Side chain swaps in a nanobody against a TfoX family protein

The target is a bacterial TfoX family protein, or possibly one domain of it, with this sequence: MPAKSGFSKADPGAPAFFDDLVPEGAGIAVKPMFGHRGAFVNGTMFMGVFGDRVLVRLAEADRPKLLAEEGATHFEPMPGRRMGEYVLLPLDWIDDPSQAQPWVTRALAYARTVPPKKKPAPKTKAAPKKAPPKKKTKK

The binder is a nanobody of 114 residues, which starts as: DVQLQESGGGLVQAGGSLRLSCAASGSISSMIQVGWWRQAPGKEREFVARITRSGRIYLADSVKGRFTISIDSAENTLALQMNRLKPEDTAVYYCFALEVGEYWGQGTQVTVSS

In silico complex, binder last:
């Protein structure tokens, strides 16, 4: 007779929180990551969804400041493998993403200090290439 | 792929209004975010406004209280209502969509005379 139907409603959760927080900027892309999605700048992840949480990658000086917030924790995706640069945002910030915005800004700034991993570069510039194919005109 | 096309730019006197539109080939309401950026001569492109998939709206401080961003899901268009325009709002305005990758329109010029 009594069911748990009143307690287990759908939760917009971490993916919606992430979507609200992705910043605008040159070189920002969202890619699949950990079965969900992550935000990258120039090939470097700075924010992501893992399980029911959102994480950010921070410079060393910023990590203790975020970790001082109630509910923020280190990121440990597997037992014995703590990722020192990553911090999980407090879960209750889902109800007020404005608290997370400064940390996303810092994460983006930190990621921009990392050199791009992949850069398309011309291999040869000594000789001119053939002209592109001409457009065809029909009657 | 998402194709975007802006319209509604033009010349307007200071204090006037313009409404920009952006038509898209994909469903705007399903994008992670959609919004507007602008670029004035000699300046870097700057954020103006965006709407997230959940409906949360962000506006740049310089346009709060003057600009309104909205989606018309039936017409699949994104709009930017610009009121109380200032000469400092003169720029090329770009629509963008965030999904897997970024998608940008070609821009529409807005010029505000003093």
């Amino acid at each position: 007779m009594p069911a748990k139907s009143g307690f287990s409603k759908a939760d917009p959760g971490a993916p919606a929180f992430f979507d609200d927080l992705v910043p605008e900027g040159a070189g920002i892309a969202v890619k699949p990551m950990f079965g969900h999605r992550g935000a990258f700048v120039n090939g470097t992840m700075f924010m992501g969804v893992f399980g029911d949480r959102v994480l950010v990658r921070l410079a060393e000086a910023d990590r203790p400041k975020l970790l001082a917030e109630e509910g923020a924790t280190h990121f440990e995706p597997m037992p014995g493998r703590r990722m020192g640069e990553y911090v999980l945002l407090p879960l209750d910030w889902i109800d007020d993403p404005s608290q997370a915005q400064p940390w996303v800004t810092r994460a983006l700034a930190y990621a921009r200090t990392v050199p791009p991993k992949k850069k398309p570069a011309p291999k040869t510039k000594a000789a001119p290439k053939k002209a592109p194919p001409k457009k065809k005109t029909k009657k | 792929d998402v194709q975007l096309q802006e319209s509604g730019g033009g010349l307007v006197q200071a204090g006037g209004s313009l409404r920009l539109s952006c038509a898209a080939s994909g469903s705007i309401s399903s994008m992670i975010q959609v919004g507007w950026w602008r670029q004035a001569p000699g300046k870097e492109r700057e954020f103006v406004a965006r709407i997230t998939r959940s409906g949360r709206i962000y506006l740049a401080d310089s346009v709060k209280g003057r600009f309104t961003i909205s989606i018309d899901s039936a017409e699949n268009t994104l709009a930017l209502q610009m009121n109380r325009l200032k000469p400092e709002d003169t720029a090329v305005y770009y629509c963008f969509a965030l999904e897997v990758g970024e998608y940008w329109g070609q821009g529409t010029q807005v010029t505000v005379s003093s």

Numbering runs sequentially along each chain, without an antibody scheme. The site on the target includes the acidic helix residues D19 and D20, a loop carrying V22, P23 and E24, the strand residues V30, K31, P32 and R37, and a helical patch at P97 and Q101.

All the complexes are computer models, and the binding outcomes are predicted from them, not measured. Each step makes its swaps in the best binder so far, called the reference.

Q: In the binder's CDR2 loop, T52 rests against target D19 and hydrogen bonds to D20, while R53 forms a salt bridge with target D19. Does T52Y with R53Y improve or worsen binding?

A: It worsens predicted binding greatly, and the model finds no reliable placement for the binder. Two bulky rings probably suit this acidic spot less well than a small hydroxyl and a positive charge.

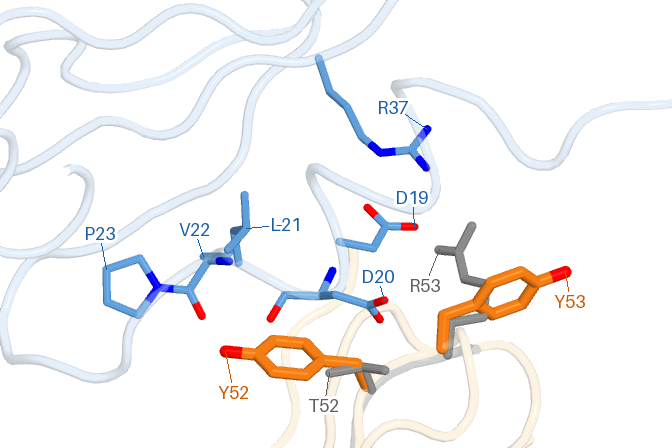
T52Y and R53Y are overlaid on the earlier pose near target D19 and D20, with old side chains gray, new ones orange and target residues blue. Each close-up shows one of several predicted models, with close polar atoms joined by dashes; some don't hold up in repeat predictions, and the text doesn't count them.

Q: Binder Q33, in CDR1, hydrogen bonds to the target backbone at D19 and V22, and R50, in CDR2, makes a salt bridge with target E24. Do Q33Y and R50K make a weaker binder?

A: Yes, a weaker one is predicted, and its position is uncertain. Lysine keeps the charge, but may not reproduce arginine's geometry, and tyrosine lacks glutamine's amide for gripping the backbone.

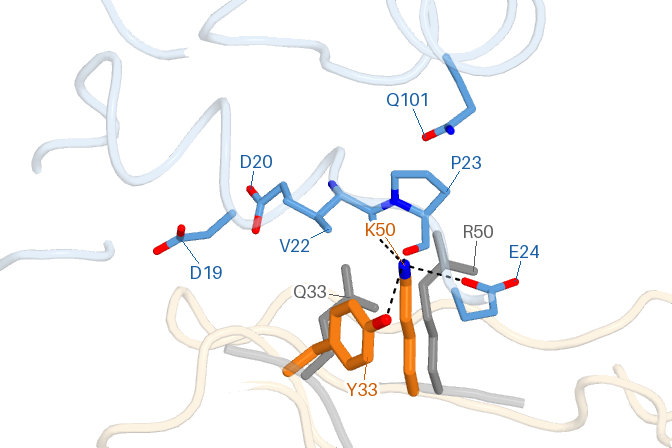
Q33Y and R50K are shown with target D19, V22 and E24.

Q: Binder R53 pairs with target D19 but also lies near the target's positive R37. In CDR3, F96 leans on target E24. What do R53H and F96Y do to the strength of the complex?

A: They weaken it sharply in the prediction, leaving no trustworthy arrangement. A mostly neutral histidine could ease the repulsion, but likely forfeits the salt bridge. The tyrosine's share is unknown.

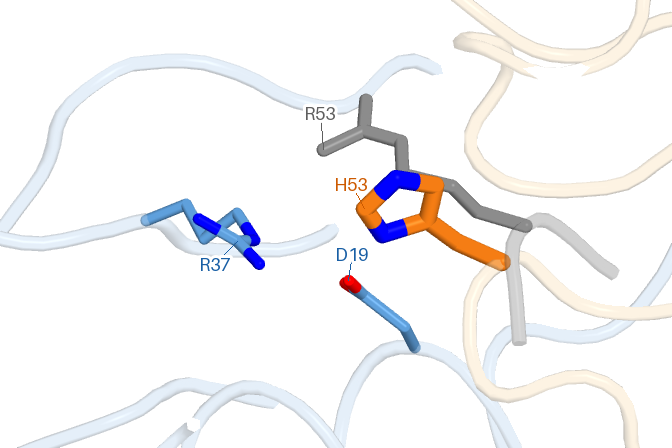
R53H is shown with target D19 and R37.

Q: Binder R56, in CDR2, lies against target D20 and P97, while V100, in CDR3, only grazes target V30. What happens to binding with R56F and V100Y?

A: Predicted binding is enhanced, and this variant becomes the reference. The binder shifts, F56 keeps the arginine's partners, and Y100 spreads over target V30, K31 and P32. The larger ring plausibly covers strand surface that valine cannot reach, though either swap could contribute to the gain.

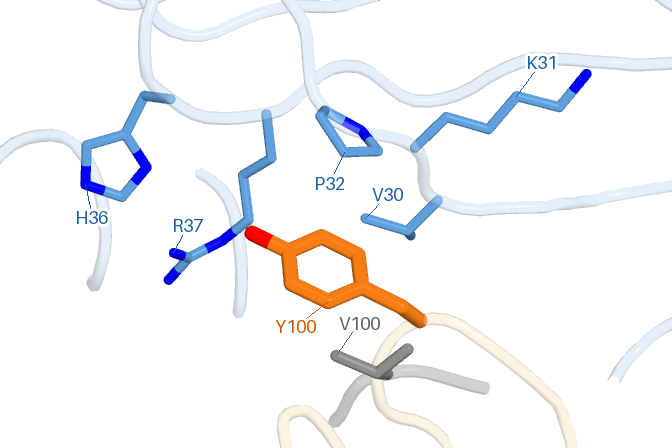
V100Y is shown with target V30, K31 and P32.

Q: Binder I32, in CDR1, sits against target D19 and V30, R50 now rests on target P23 and E24, and E102, in CDR3, brushes target I28. The claim is that I32V, R50Y and E102D make a better binder. Agree or disagree?

A: Disagree; it is predicted to bind far worse, with no dependable pose. Trimming a hydrophobic contact and removing a positive charge beside target E24 may both hurt.

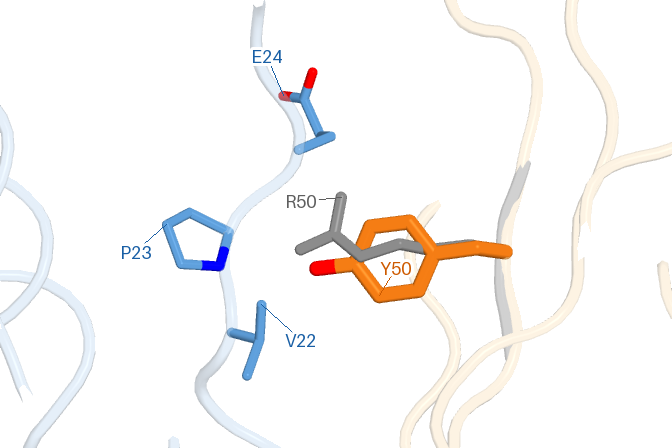
R50Y is overlaid on the earlier pose near target V22, P23 and E24.

Q: Binder Y58, in CDR2, hydrogen bonds to target Q101 and the backbone of D20, while E102 hardly reaches target I28. Does the Y58K, E102Y variant gain or lose affinity?

A: It loses much of its predicted affinity. K58 finds a salt bridge with target E24, but Y102 only skims target P23 and I28, and the binder moves so that Y100 leaves target V30. The new charge pair apparently cannot repay the lost contacts.

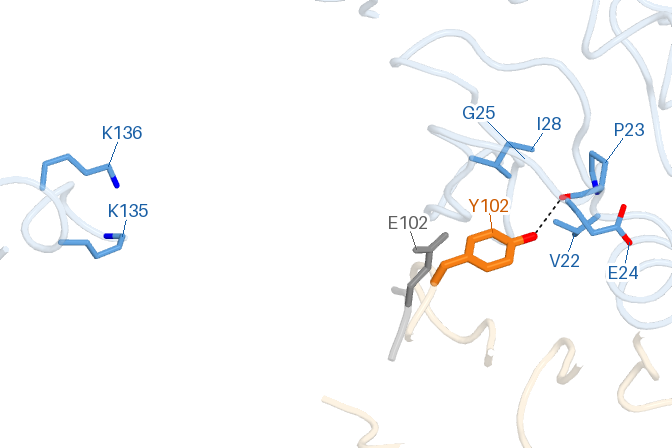
E102Y is shown with target P23 and I28.

Q: Binder T52 touches and hydrogen bonds to target D20, while F96 now has no lasting target contact. Can you tell me whether T52S with F96R improves or worsens binding?

A: It improves computed binding, and both swaps join the reference. S52 holds target D20 as threonine does, and R96 finds no steady partner. The pose adjusts, and binder Y58 loses its bond to the target backbone. These contacts do not explain the gain.

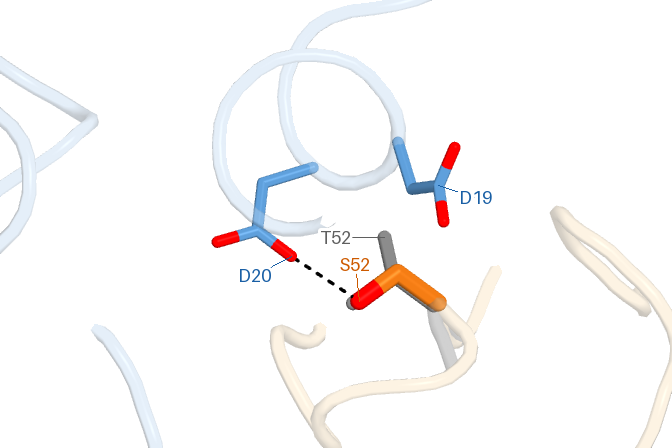
T52S is shown near target D19 and D20, with the old binder overlaid on the new pose.

Q: Binder I32 contacts target D19 and V30, S52 bonds to target D20, and F56 covers target D20 and P97. Do I32L, S52N and F56L make this a weaker binder?

A: Yes, far weaker by prediction, and the model cannot place it with confidence. The swaps look mild, so the result suggests that side chain shape matters here as well as polarity.

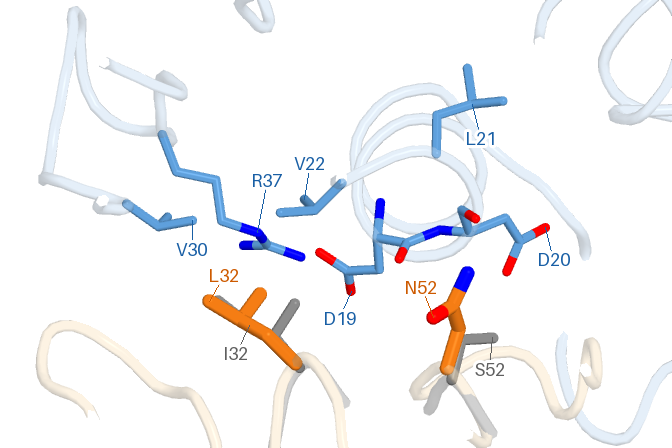
I32L and S52N are overlaid on the earlier pose near target D19, D20 and V30.

Q: Binder R50 forms a salt bridge with target E24 in this reference, while its CDR2 neighbours G55 and I57 have no stable target contacts. What do R50V, G55T and I57T do to the complex?

A: They weaken the modelled complex. V50 scarcely reaches target E24, neither threonine engages, and a shift takes binder L98 off target V30. The missing salt bridge is a likely cause, although the threonines could also alter the loop.

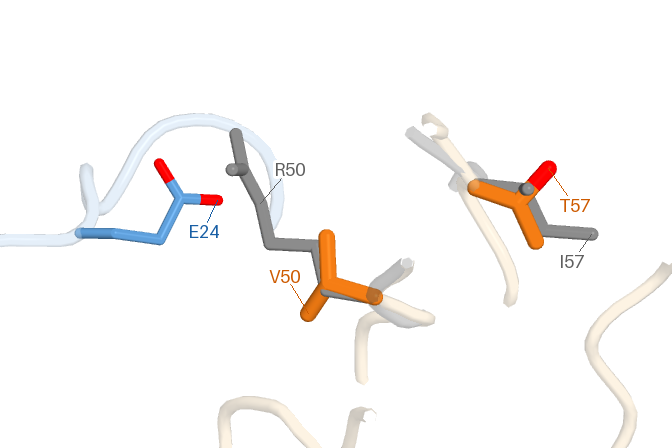
R50V and I57T are shown with target E24, with the old binder overlaid on the new pose.

Q: With binder R50 paired to target E24 and F56 lying on target D20 and P97, how do R50N and F56H affect binding?

A: They impair predicted binding severely. N50 has no steady partner, and H56 hydrogen bonds to target D20 but gives up P97. As the binder moves, Y100 loses target V30, K31 and P32, suggesting that changes in CDR2 can unseat CDR3 too.

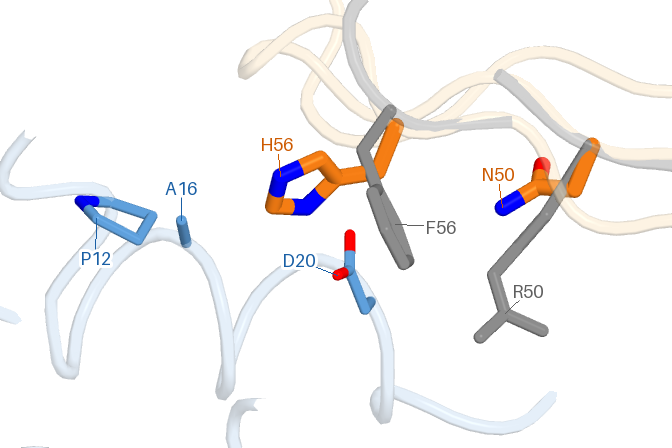
F56H and R50N are shown with target A16 and D20, with the old binder overlaid on the new pose.

Q: Binder R53 bridges to target D19, and F56 rests on target D20 and P97. Suppose someone claims that R53N with F56S beats the reference. Agree or disagree?

A: Disagree; expected binding is far worse. N53 touches target D19 without a charge pair, and S56 hydrogen bonds to target D20. In the altered pose, binder F47 leaves target E24 and Y100 leaves target R37. Small polar groups seem poor substitutes for a charge and a ring.

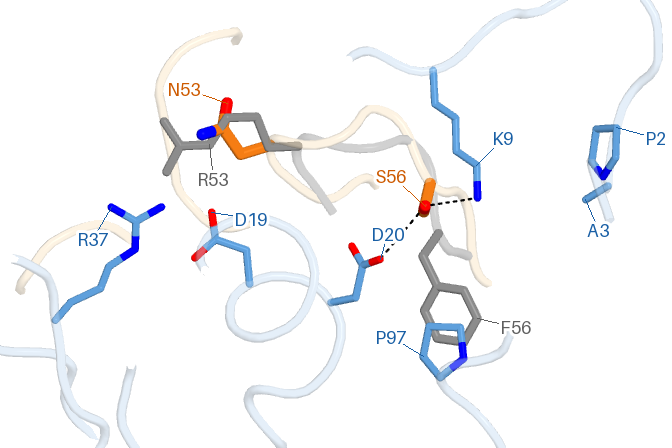
F56S and R53N are shown with target D19, D20 and P97.

Q: Binder F56 meets target D20 and P97, and L98, in CDR3, nestles against target V22 and V30. Is affinity gained or lost with F56R and L98V?

A: A great deal of predicted affinity is lost, and no clear pose emerges. Earlier designs dock with R56, so suspicion falls partly on valine being too short for the hydrophobic patch, but that swap is not tested alone.

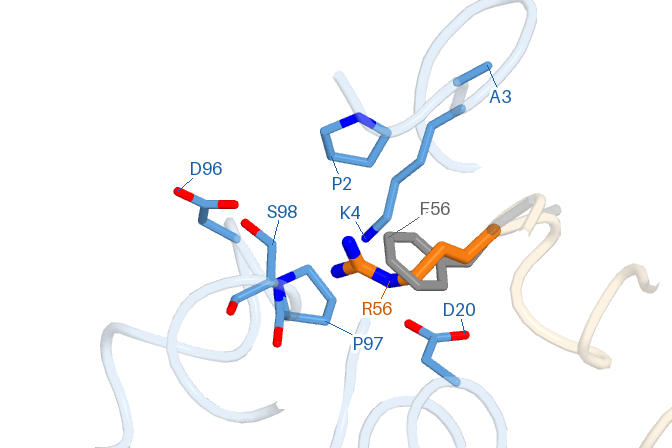
F56R is overlaid on the earlier pose near target D20 and P97.

Q: Binder S30, in CDR1, has no regular partner, Y58 now only grazes target E24 and Q101, and E99, in CDR3, skims target V30. Do S30D, Y58Q and E99D improve or worsen binding?

A: They improve it in the prediction, and all three enter the reference. Q58 lies against target Q101 and hydrogen bonds to it, while D30 and D99 remain peripheral. The binder resettles, bringing F56 onto target Q101 and taking L98 off target V30. The pairing of two glutamine amides is a plausible reason, though the swaps cannot be separated.

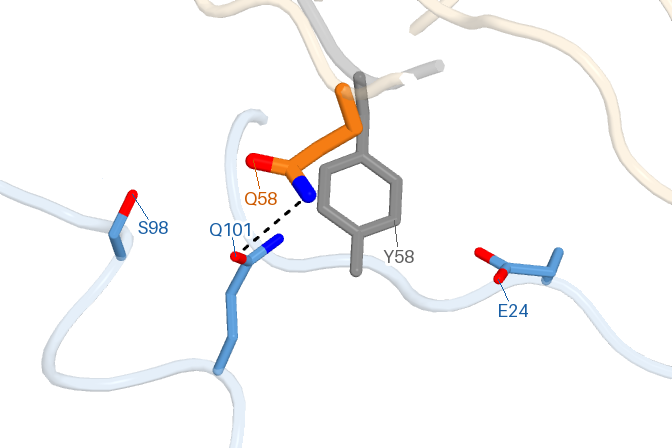
Y58Q is shown with target E24, S98 and Q101.

Q: Binder R50 pairs with target E24, S52 bonds to target D20, and F56 spans target D20, P97 and Q101. Is the binder weaker with R50K, S52R and F56M?

A: Yes, it is predicted to be much weaker, without a convincing docked position. Extra positive charge might seem suited to an acidic site, but arginine probably crowds the space that serine occupies, and the other swaps may add to the cost.

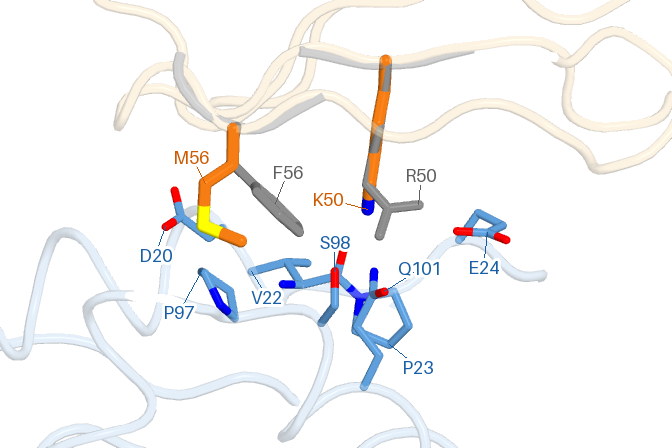
R50K and F56M are overlaid on the earlier pose near target D20, E24 and P97.

Q: Binder I32 touches target D19 and V30, and L98 touches target V22. What do I32H and L98V do to the strength of the complex?

A: Its computed strength falls steeply, and the binding geometry is unresolved. A polar ring and a shorter side chain likely make a poorer cover for the target's valines.

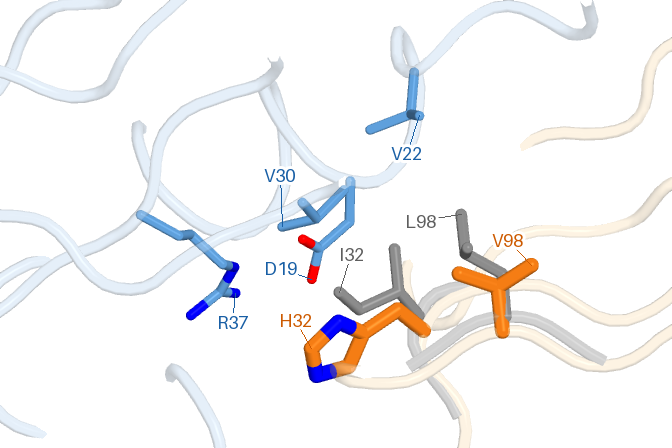
I32H and L98V are overlaid on the earlier pose near target D19, V22 and V30.

Q: Binder S52 hydrogen bonds to target D20, and L98 leans on target V22. Can you explain what S52R and L98A do to binding?

A: They impair modelled binding heavily, leaving no reliable pose to inspect. Arginine may again be too large, while alanine removes most of leucine's hydrophobic reach.

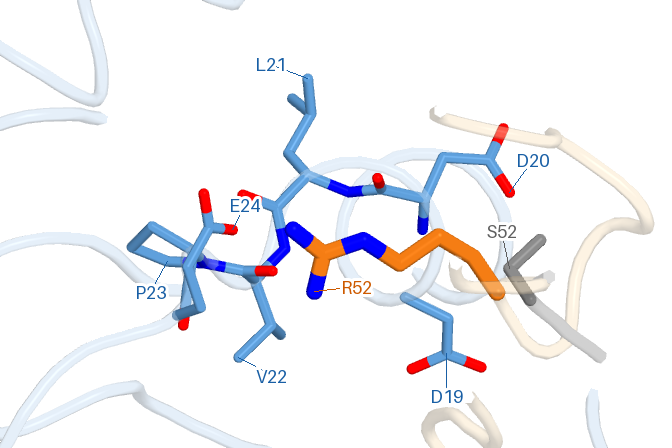
S52R is overlaid on the earlier pose near target D19, D20 and V22.

Q: Binder I32 rests on target D19 and V30, and R50 pairs with target E24. The claim is that I32H with R50S binds better than the reference. Agree or disagree?

A: Disagree; the prediction is far worse. In a shifted pose, H32 hydrogen bonds to target D19 and contacts target V30 and R37. However, S50 holds nothing steadily and binder Y100 loses target R37. The histidine's contacts seem not to offset the lost salt bridge.

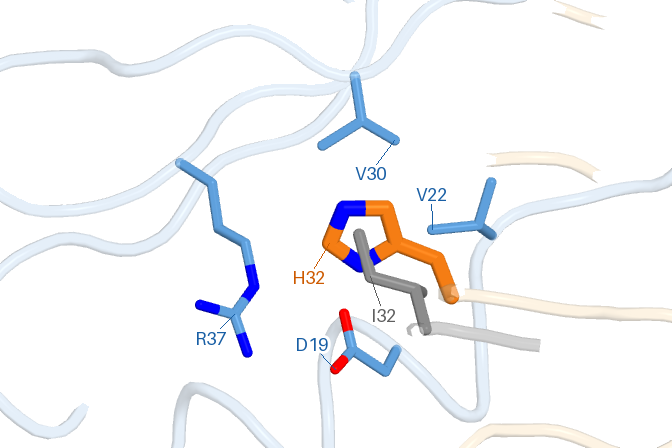
I32H is shown with target D19, V30 and R37.

Q: Binder R50 bridges to target E24, S54 in CDR2 hydrogen bonds to target D20, and Y100 covers target V30, K31, P32 and R37. Does the R50H, S54G, Y100V variant gain or lose affinity?

A: It loses predicted affinity by a wide margin. The binder moves, H50 keeps a hydrogen bond to target E24 without the salt bridge, G54 merely brushes target F7, A10 and D20, and V100 just reaches target V30. Thinning all these contacts together probably explains the drop.

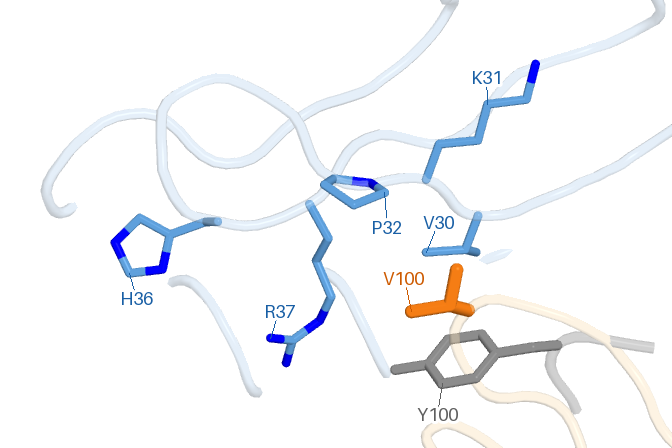
Y100V is shown with target V30, K31, P32 and R37.

The best design overall carries S30D, T52S, R56F, Y58Q, F96R, E99D and V100Y. It is predicted to bind far better than the start, and its interface is modelled with confidence.

Its sequence is: DVQLQESGGGLVQAGGSLRLSCAASGSISDMIQVGWWRQAPGKEREFVARISRSGFIQLADSVKGRFTISIDSAENTLALQMNRLKPEDTAVYYCRALDYGEYWGQGTQVTVSS

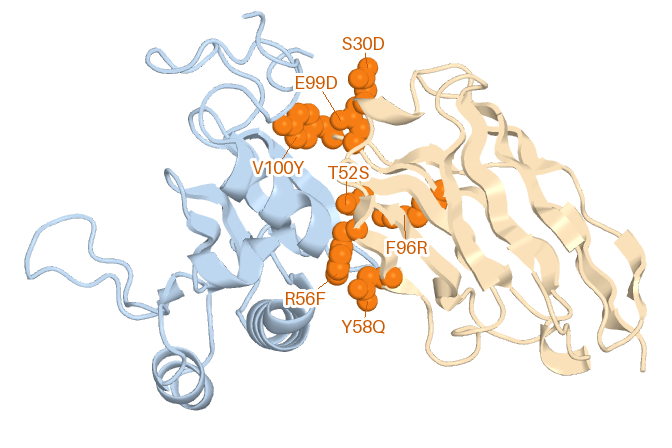
The whole final complex is shown with the target pale blue, the binder pale orange and the side chains that differ from the start as orange spheres.

The predictions favor a binder that meets the target's acidic stretch with arginines and small hydroxyl groups. Binder R50 pairs with target E24, R53 pairs with target D19, and S52 and S54 hydrogen bond to target D20. Amides supply further hydrogen bonds, from Q33 to the target backbone and from Q58 to target Q101.

Around these polar contacts, the models favor hydrophobic and aromatic side chains: I32 on target V30, L98 on target V22, F56 across target D20, P97 and Q101, and Y100 over the target's strands. The binder's framework residues W37 and F47 lie against target E24. Binder D30, R96 and D99 come along in improved variants but have no clear interface role.

The changes to avoid, going by the predictions, are replacing R50 or R53, putting a larger residue at binder position 52, shortening L98, and trading away I32, F56 or Y100. Because every step combines swaps, these are patterns across variants, and no single residue's effect is isolated. A new hydrogen bond or salt bridge is no assurance of better predicted binding when existing contacts are lost along the way.